Substitutions in a nanobody against ferrous iron transport protein A

The target was ferrous iron transport protein A, from Archaea.

Target sequence: MNSRYERLSNAPENLELKIVRINSRNPIVRRKLMDLGLLPGTKVKIVRRAPLGDPIEISVKGYQLSLRICEAEHVIVAENGKVKQHDSTSFPKRR

Starting nanobody, numbered sequentially along the chain: EVQLVESGGGLVQAGGSLRLSCVASGIGFNLDYMAWYRQPPGNERDWVATIGRRTTDYADSVKGRFTVSRDNAKNTLYLQMNSLEPEDTATYYCWDVFSRIWGQGTLVTVSS

In silico complex, binder last:
């Protein structure tokens, strides 16, 4: 199965992922994520989820962070560096 | 609104170099967190490089050959591409994470 873009909030635990893009419309959330080092190219992995699925704990660059689902849903990821068009503007795939 | 305009693409021989520019203008732009992407013909858009406030990061396929930089006085992001190979042929785009704006793209063609 080819990998595809997913929201980090929906990703499986313990799968190494790479951030493709940050899509939040909230500039405070975008700023927080960027300041935490969650940028395109950054490798991340979900280590665990709280019992109701929120927050999630992620591993990034040798340390762990907690994110709320409302933050993580704006982090677009792909499996291990693959970048696929699924839910953002794409120049070659006209529909 | 923010606008990004890429330039500097063109035809180059394998082994050659090009320097791409991405000029930002408008209200609300911030060059602190920017990235380059490329879309090879017939393929999906791939991440190339990211520049943050104090860090840079590169896709494995370009590491050591490409350098991203910025000049805040000119509101410009650069991508220096060295040792170009035909597989680097693509339309190159800059992306501003803060504004969520893409540029129009600039075509790079590397011939053997």
């Amino acid at each position: 199965m080819n990998s595809r873009y997913e929201r980090l909030s929906n990703a499986p635990e313990n799968l190494e992922l790479k951030i493709v893009r940050i899509n939040s419309r909230n500039p405070i959330v975008r700023r927080k994520l960027m300041d935490l080092g969650l940028l395109p190219g950054t490798k991340v992995k979900i280590v665990r989820r709280a019992p109701l699925g929120d927050p999630i704990e992620i591993s990034v660059k040798g340390y762990q962070l907690s994110l709320r689902i409302c933050e993580a849903e704006h982090v677009i990821v792909a499996e291990n560096g693959k970048v696929k068009q699924h839910d953002s503007t794409s120049f070659p795939k006209r529909r | 609104e923010v606008q990004l305009v890429e330039s500097g693409g063109g035809l180059v021989q394998a082994g050659g170099s090009l320097r791409l520019s991405c000029v930002a203008s408008g209200i609300g732009f911030n060059l602190d967190y920017m990235a380059w992407y490329r879309q090879p013909p017939g393929n999906e858009r791939d991440w190339v490089a990211t520049i943050g406030r104090r860090t840079t990061d590169y896709a494995d396929s370009v590491k050591g050959r490409f350098t991203v930089s910025r000049d805040n006085a000119k509101n410009t992001l650069y991508l220096q591409m060295n040792s170009l190979e035909p597989e680097d042929t693509a339309t190159y785009y800059c992306w501003d994470v803060f504004s969520r704006i893409w540029g129009q793209g600039t075509l790079v063609t590397v011939s053997s």

Every structure described here, like every gain, loss and tie, was computed rather than measured.

The first step was A35I, in CDR1, where the binder's alanine had no consistent contact with the target. By the score, the variant was far inferior to the starting design, which remained the current lead. No reliable binding pose emerged, possibly because the branched isoleucine crowded its neighbours.

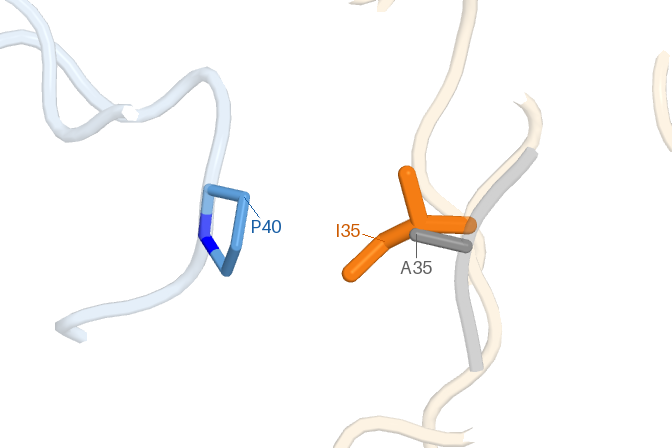
A35I near target Pro40, with the old side chain in gray, the new one in orange and the target in blue. The close-ups each come from a single predicted structure, whose polar contacts are dashed; some don't hold up in repeat predictions, and the text doesn't count them.

Next came G52Y, in CDR2, replacing a glycine that only grazed target Leu39. This was far inferior by the score, and the nanobody could not be placed with confidence. An aromatic ring may have needed more room than the site offered.

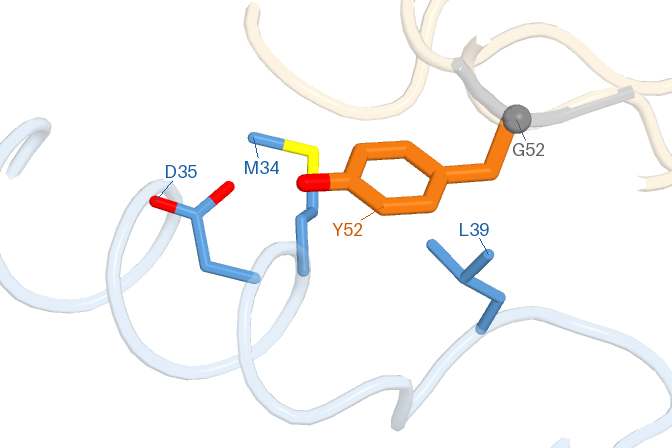
G52Y laid onto the earlier design's pose, with target Met34, Asp35 and Leu39.

G52S replaced the same glycine beside target Leu39. The variant was superior by the score and became the current lead. Serine also just brushed Leu39, so the benefit was probably indirect: the binder's Tyr37 and Trp47 now rested against target Val20, and its Glu44 against target Tyr5, although its Thr50 lost packing with target Pro40.

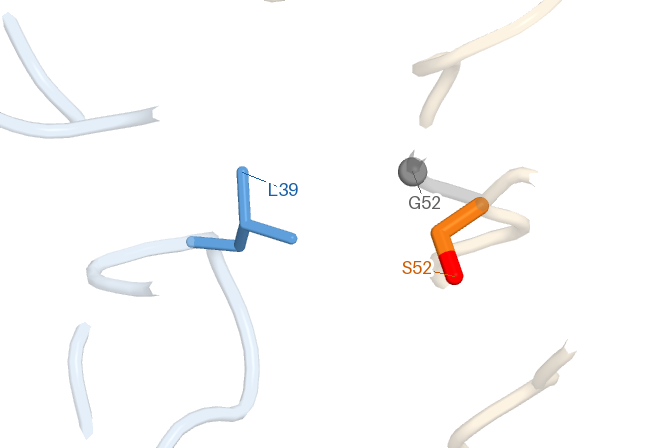
G52S beside target Leu39.

In CDR3, R100E replaced an arginine that hydrogen-bonded to the backbone of target Asn23 and Ser24 and lay against those residues, Arg25 and the like-charged Arg30. The result was inferior by the score, with no dependable pose. An opposite charge might seem to suit this basic patch, but charge alone was apparently not enough.

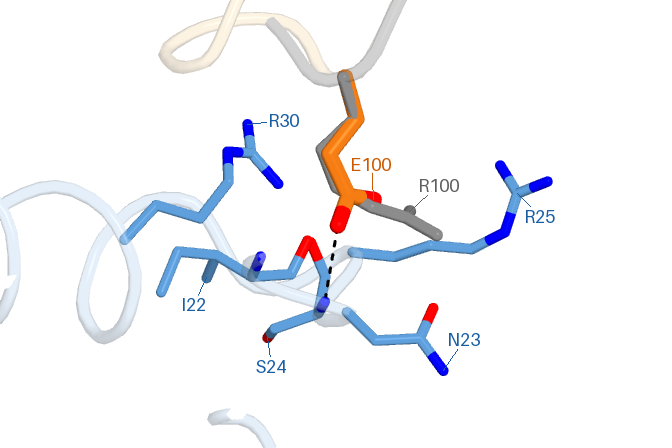
R100E with target Ile22 through Arg25, and Arg30.

R100H exchanged that same arginine, lying along target Asn23 to Arg25 and near Arg30, for histidine. Superior by the score, it joined Ser52 in the current lead. His100 hydrogen-bonded to the backbone of target Ile22 and Ser24 and nestled against both, as well as Asn23 and Arg30. A shorter, mostly neutral side chain plausibly kept backbone bonding while easing repulsion.

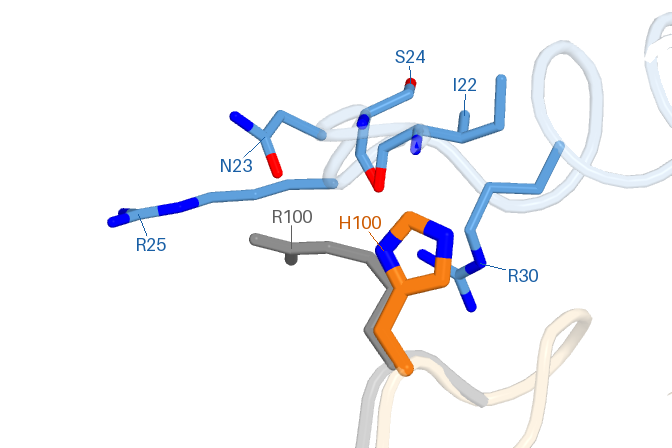
R100H with target Ile22 through Arg25, and Arg30.

The next step, T50V, altered a CDR2 threonine that hydrogen-bonded to the backbone of target Pro40. By the score it was far inferior, and no trustworthy pose was found. Valine has nearly the shape of threonine but carries a methyl in place of the hydroxyl, suggesting that the hydrogen bond mattered.

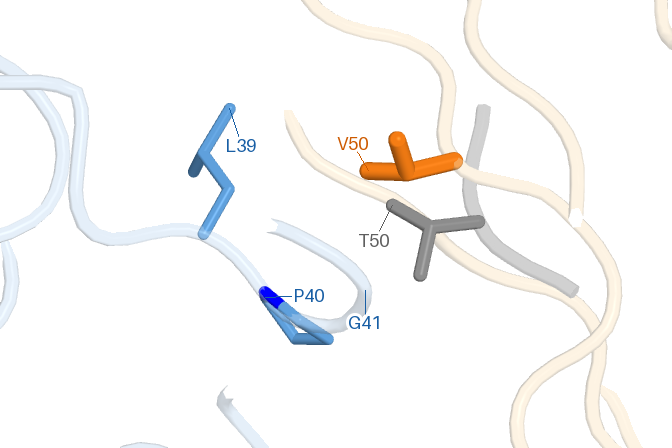
T50V with target Leu39, Pro40 and Gly41.

V97W changed a CDR3 valine in light contact with target Arg30, Met34, Leu39 and Pro40. It proved far inferior by the score and yielded no convincing complex. Although this patch was largely hydrophobic, tryptophan was probably too large for the gap.

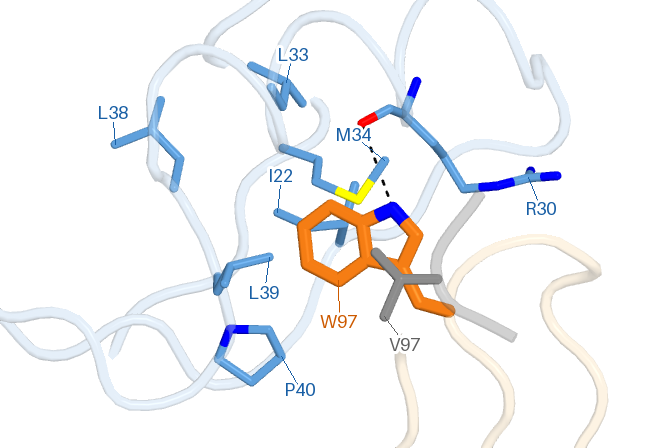
V97W among target residues including Arg30, Met34, Leu39 and Pro40.

H100D replaced the binder's histidine, which bonded to the backbone of target Ile22 and Ser24. The two designs were about level by the score, and histidine stayed. Asp100 formed a salt bridge with target Arg21 and leaned on Arg30, while binder Asp60 paired with target Lys18. These charge pairs may have offset the lost backbone bonds.

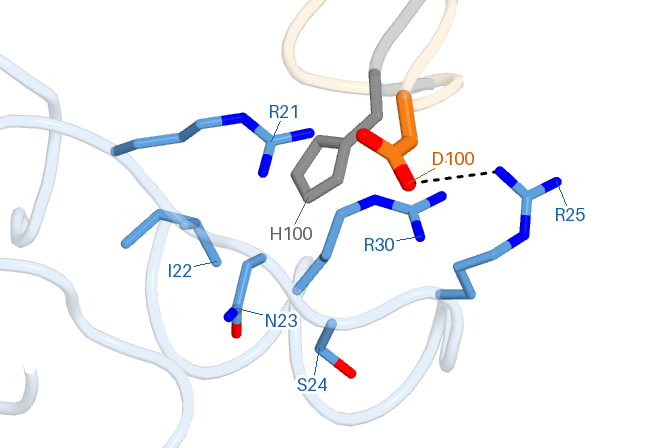
H100D with target Arg21 through Arg25, and Arg30.

Next door in CDR3, S99L replaced a serine that scarcely reached target Arg30. The substitution was inferior by the score. Leucine made no firmer contact, and binder His100 stopped packing against target Ser24, so the larger, oily side chain may have disturbed the loop for nothing in return.

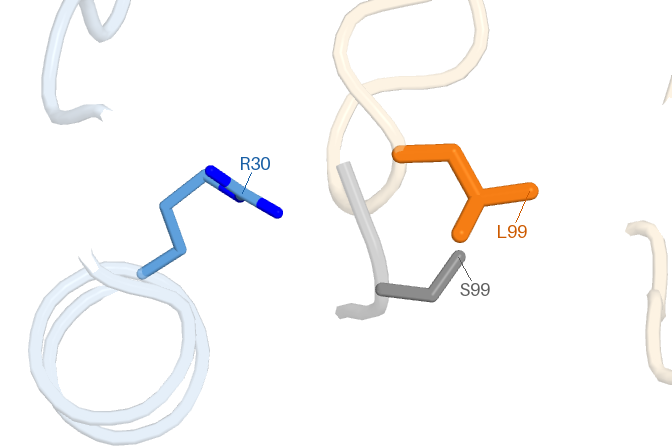
S99L beside target Arg30.

S52G then returned the CDR2 serine, still skimming target Leu39, to glycine. By the score this was superior, and it became the current lead, retaining His100. Glycine touched Leu39 just as lightly, but the nanobody shifted. Its Tyr33 gained a hydrogen bond to target Asp35, and its Tyr37 left the backbone of target Val20 to bond and pack with Gln85. Serine had been favored alongside Arg100, so the preference at position 52 apparently depended on position 100, perhaps through the pose.

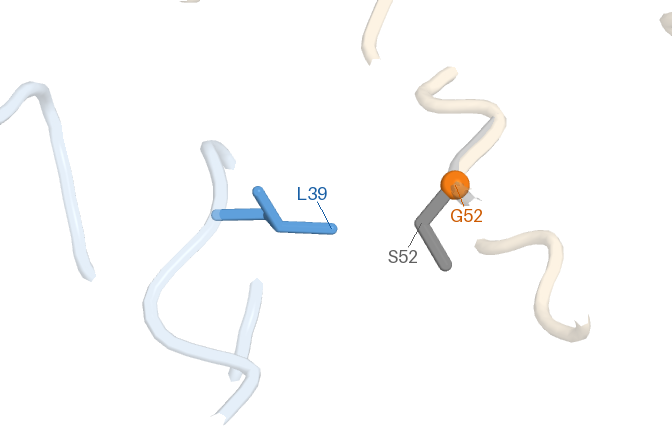
S52G beside target Leu39, with the old binder laid onto the new pose.

G52D put aspartate in place of that glycine at the edge of target Leu39. The variant was far inferior by the score. Aspartate hardly met Leu39, and the pose moved, breaking the bonds from the binder's tyrosines to target Asp35 and Gln85. A charged group was probably unwelcome beside the hydrophobic leucine.

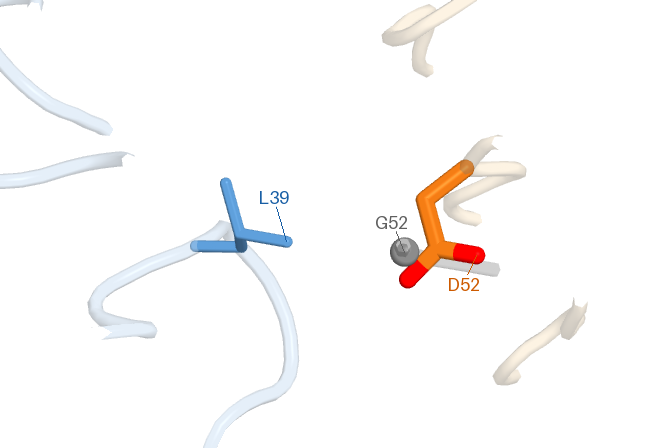
G52D beside target Leu39.

R53H changed a CDR2 arginine that formed a salt bridge with target Asp35 while sitting near the positive Arg31. This step was far inferior by the score. Histidine found no lasting contact, and the binder shifted. The salt bridge had probably been worth more than any relief from repulsion.

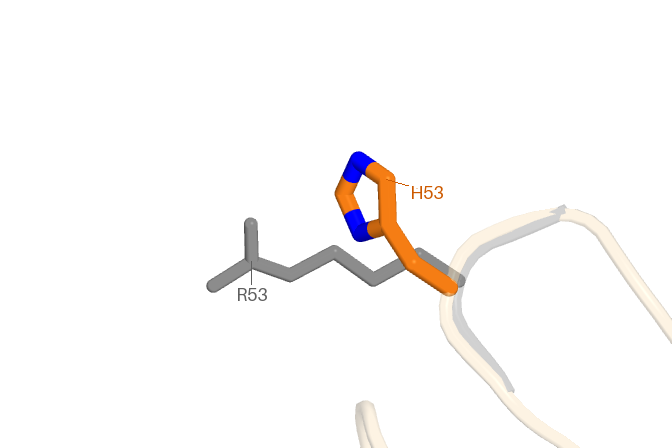
R53H with the old binder laid onto the new pose and no target residue near enough to draw.

With G52W, tryptophan replaced the CDR2 glycine that grazed target Leu39. By the score, the design was far inferior to the current lead. The ring did press against target Met34 and Leu39, but the pose changed and binder Tyr33 lost its hold on target Leu39 and Asp35. The added bulk seemed to displace a useful neighbour.

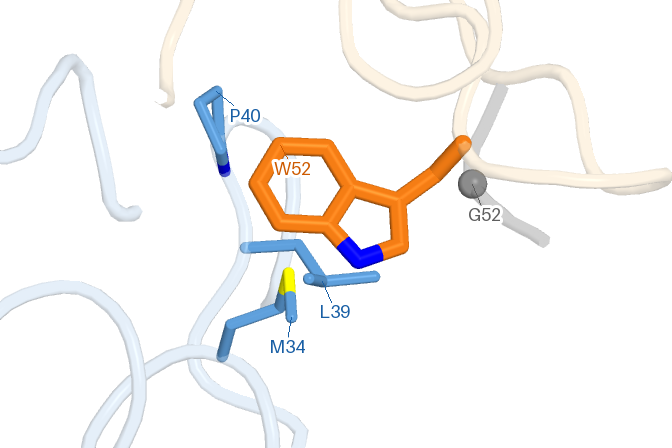
G52W with target Met34, Leu39 and Pro40.

H100N replaced the CDR3 histidine, which in the current lead lay against target Arg21 and Phe91 and bonded to the Ile22 backbone. The score was essentially unchanged, so histidine was kept. In a shifted pose, asparagine only brushed target Ser88, Thr89 and Ser90. Binder Tyr37 traded target Gln85 for Pro40 and Val83, and such new packing may have compensated.

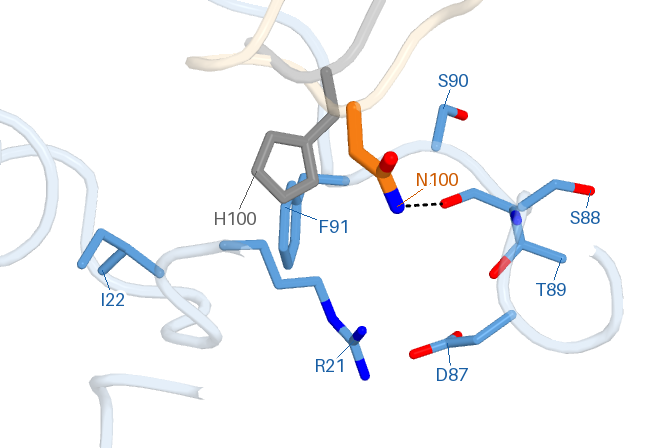
H100N with target Arg21, Ile22 and Asp87 through Phe91.

F98Q altered a CDR3 phenylalanine that lay across target Pro27, Arg30, Arg31 and Met34, with a backbone hydrogen bond to Arg30. The outcome was far inferior by the score. Glutamine kept that bond but packed only against Met34, and the pose moved. A flexible, polar side chain probably could not cover this helical surface as the ring had.

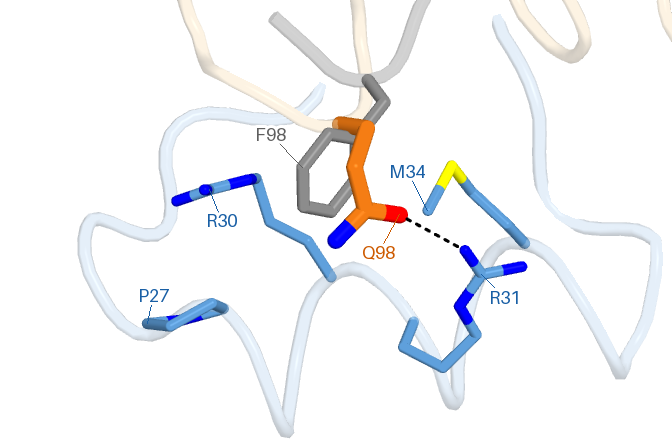
F98Q with target Pro27, Arg30, Arg31 and Met34.

S99L was then tried in the current lead, where the binder's serine lightly touched target Phe91. Here it was far inferior by the score. Leucine merely grazed target Arg30, while the binder shifted and lost its tyrosine bonds to target Asp35 and Gln85. The local contacts did not explain so large an effect.

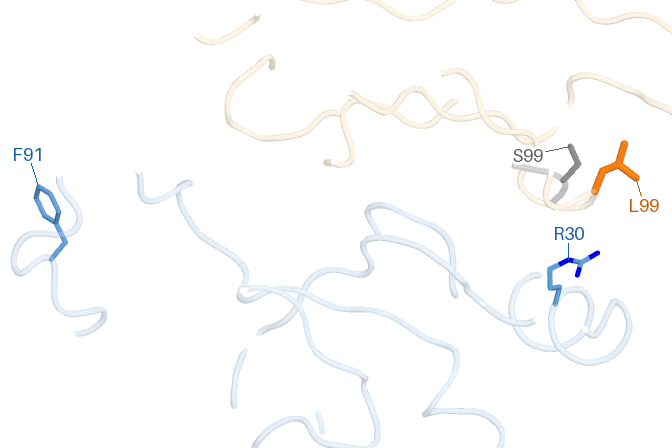
S99L with target Arg30 and Phe91.

W95F replaced a CDR3 tryptophan resting against target Pro40 and Gln85. By the score, phenylalanine was far inferior. It held no steady contact, and in the altered pose binder Tyr37 also let go of Gln85. The smaller ring presumably lacked the necessary reach.

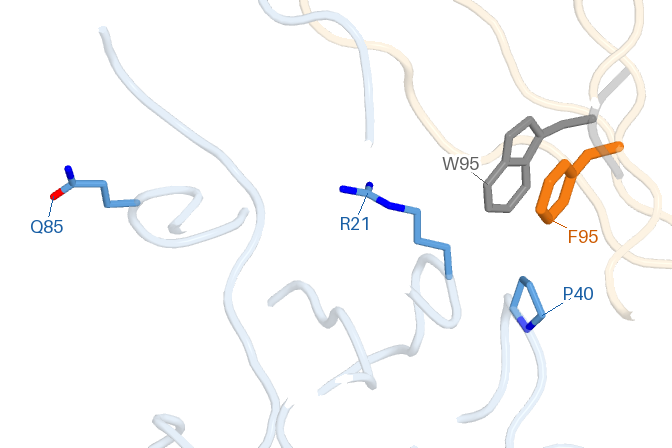
W95F with target Arg21, Pro40 and Gln85.

The best design overall was the one produced by S52G. Because that step undid G52S, it differed from the start only by R100H, yet it was far superior by the score, and its interface was predicted with confidence.

Final nanobody: EVQLVESGGGLVQAGGSLRLSCVASGIGFNLDYMAWYRQPPGNERDWVATIGRRTTDYADSVKGRFTVSRDNAKNTLYLQMNSLEPEDTATYYCWDVFSHIWGQGTLVTVSS

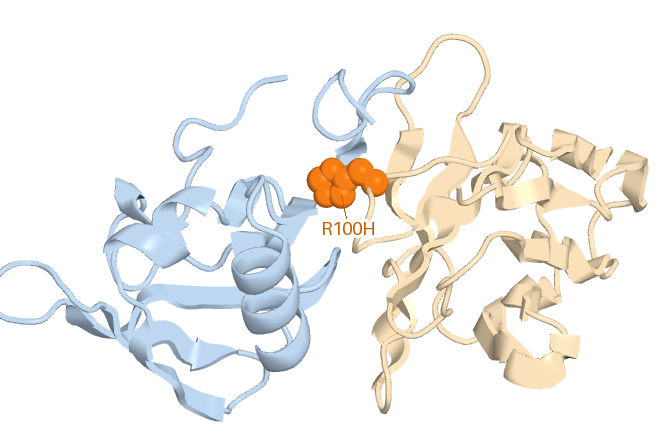
The whole final complex, with the target in pale blue, the binder in pale orange and the R100H side chain as orange spheres.

Taken together, the predictions favored a binder with aromatic side chains at two CDR3 positions: Phe98 across the target helix from Pro27 to Met34, and Trp95 against target Pro40 and Gln85. In CDR2, they favored the Thr50 hydroxyl for the backbone of target Pro40 and the long, positive Arg53 for target Asp35. The binder's Tyr33, Tyr37 and framework stretch from Glu44 to Trp47 also carried the modelled interface, though none was substituted. At binder position 100, histidine was preferred to arginine, with aspartate and asparagine each about level with histidine where tested, while glutamate fared poorly.

The predictions argued against added bulk at binder Ala35, Val97 and Ser99, and against aromatic rings or aspartate at position 52, where glycine did best alongside His100. What they favored for this target was a set of aromatic and polar anchors with small residues between them.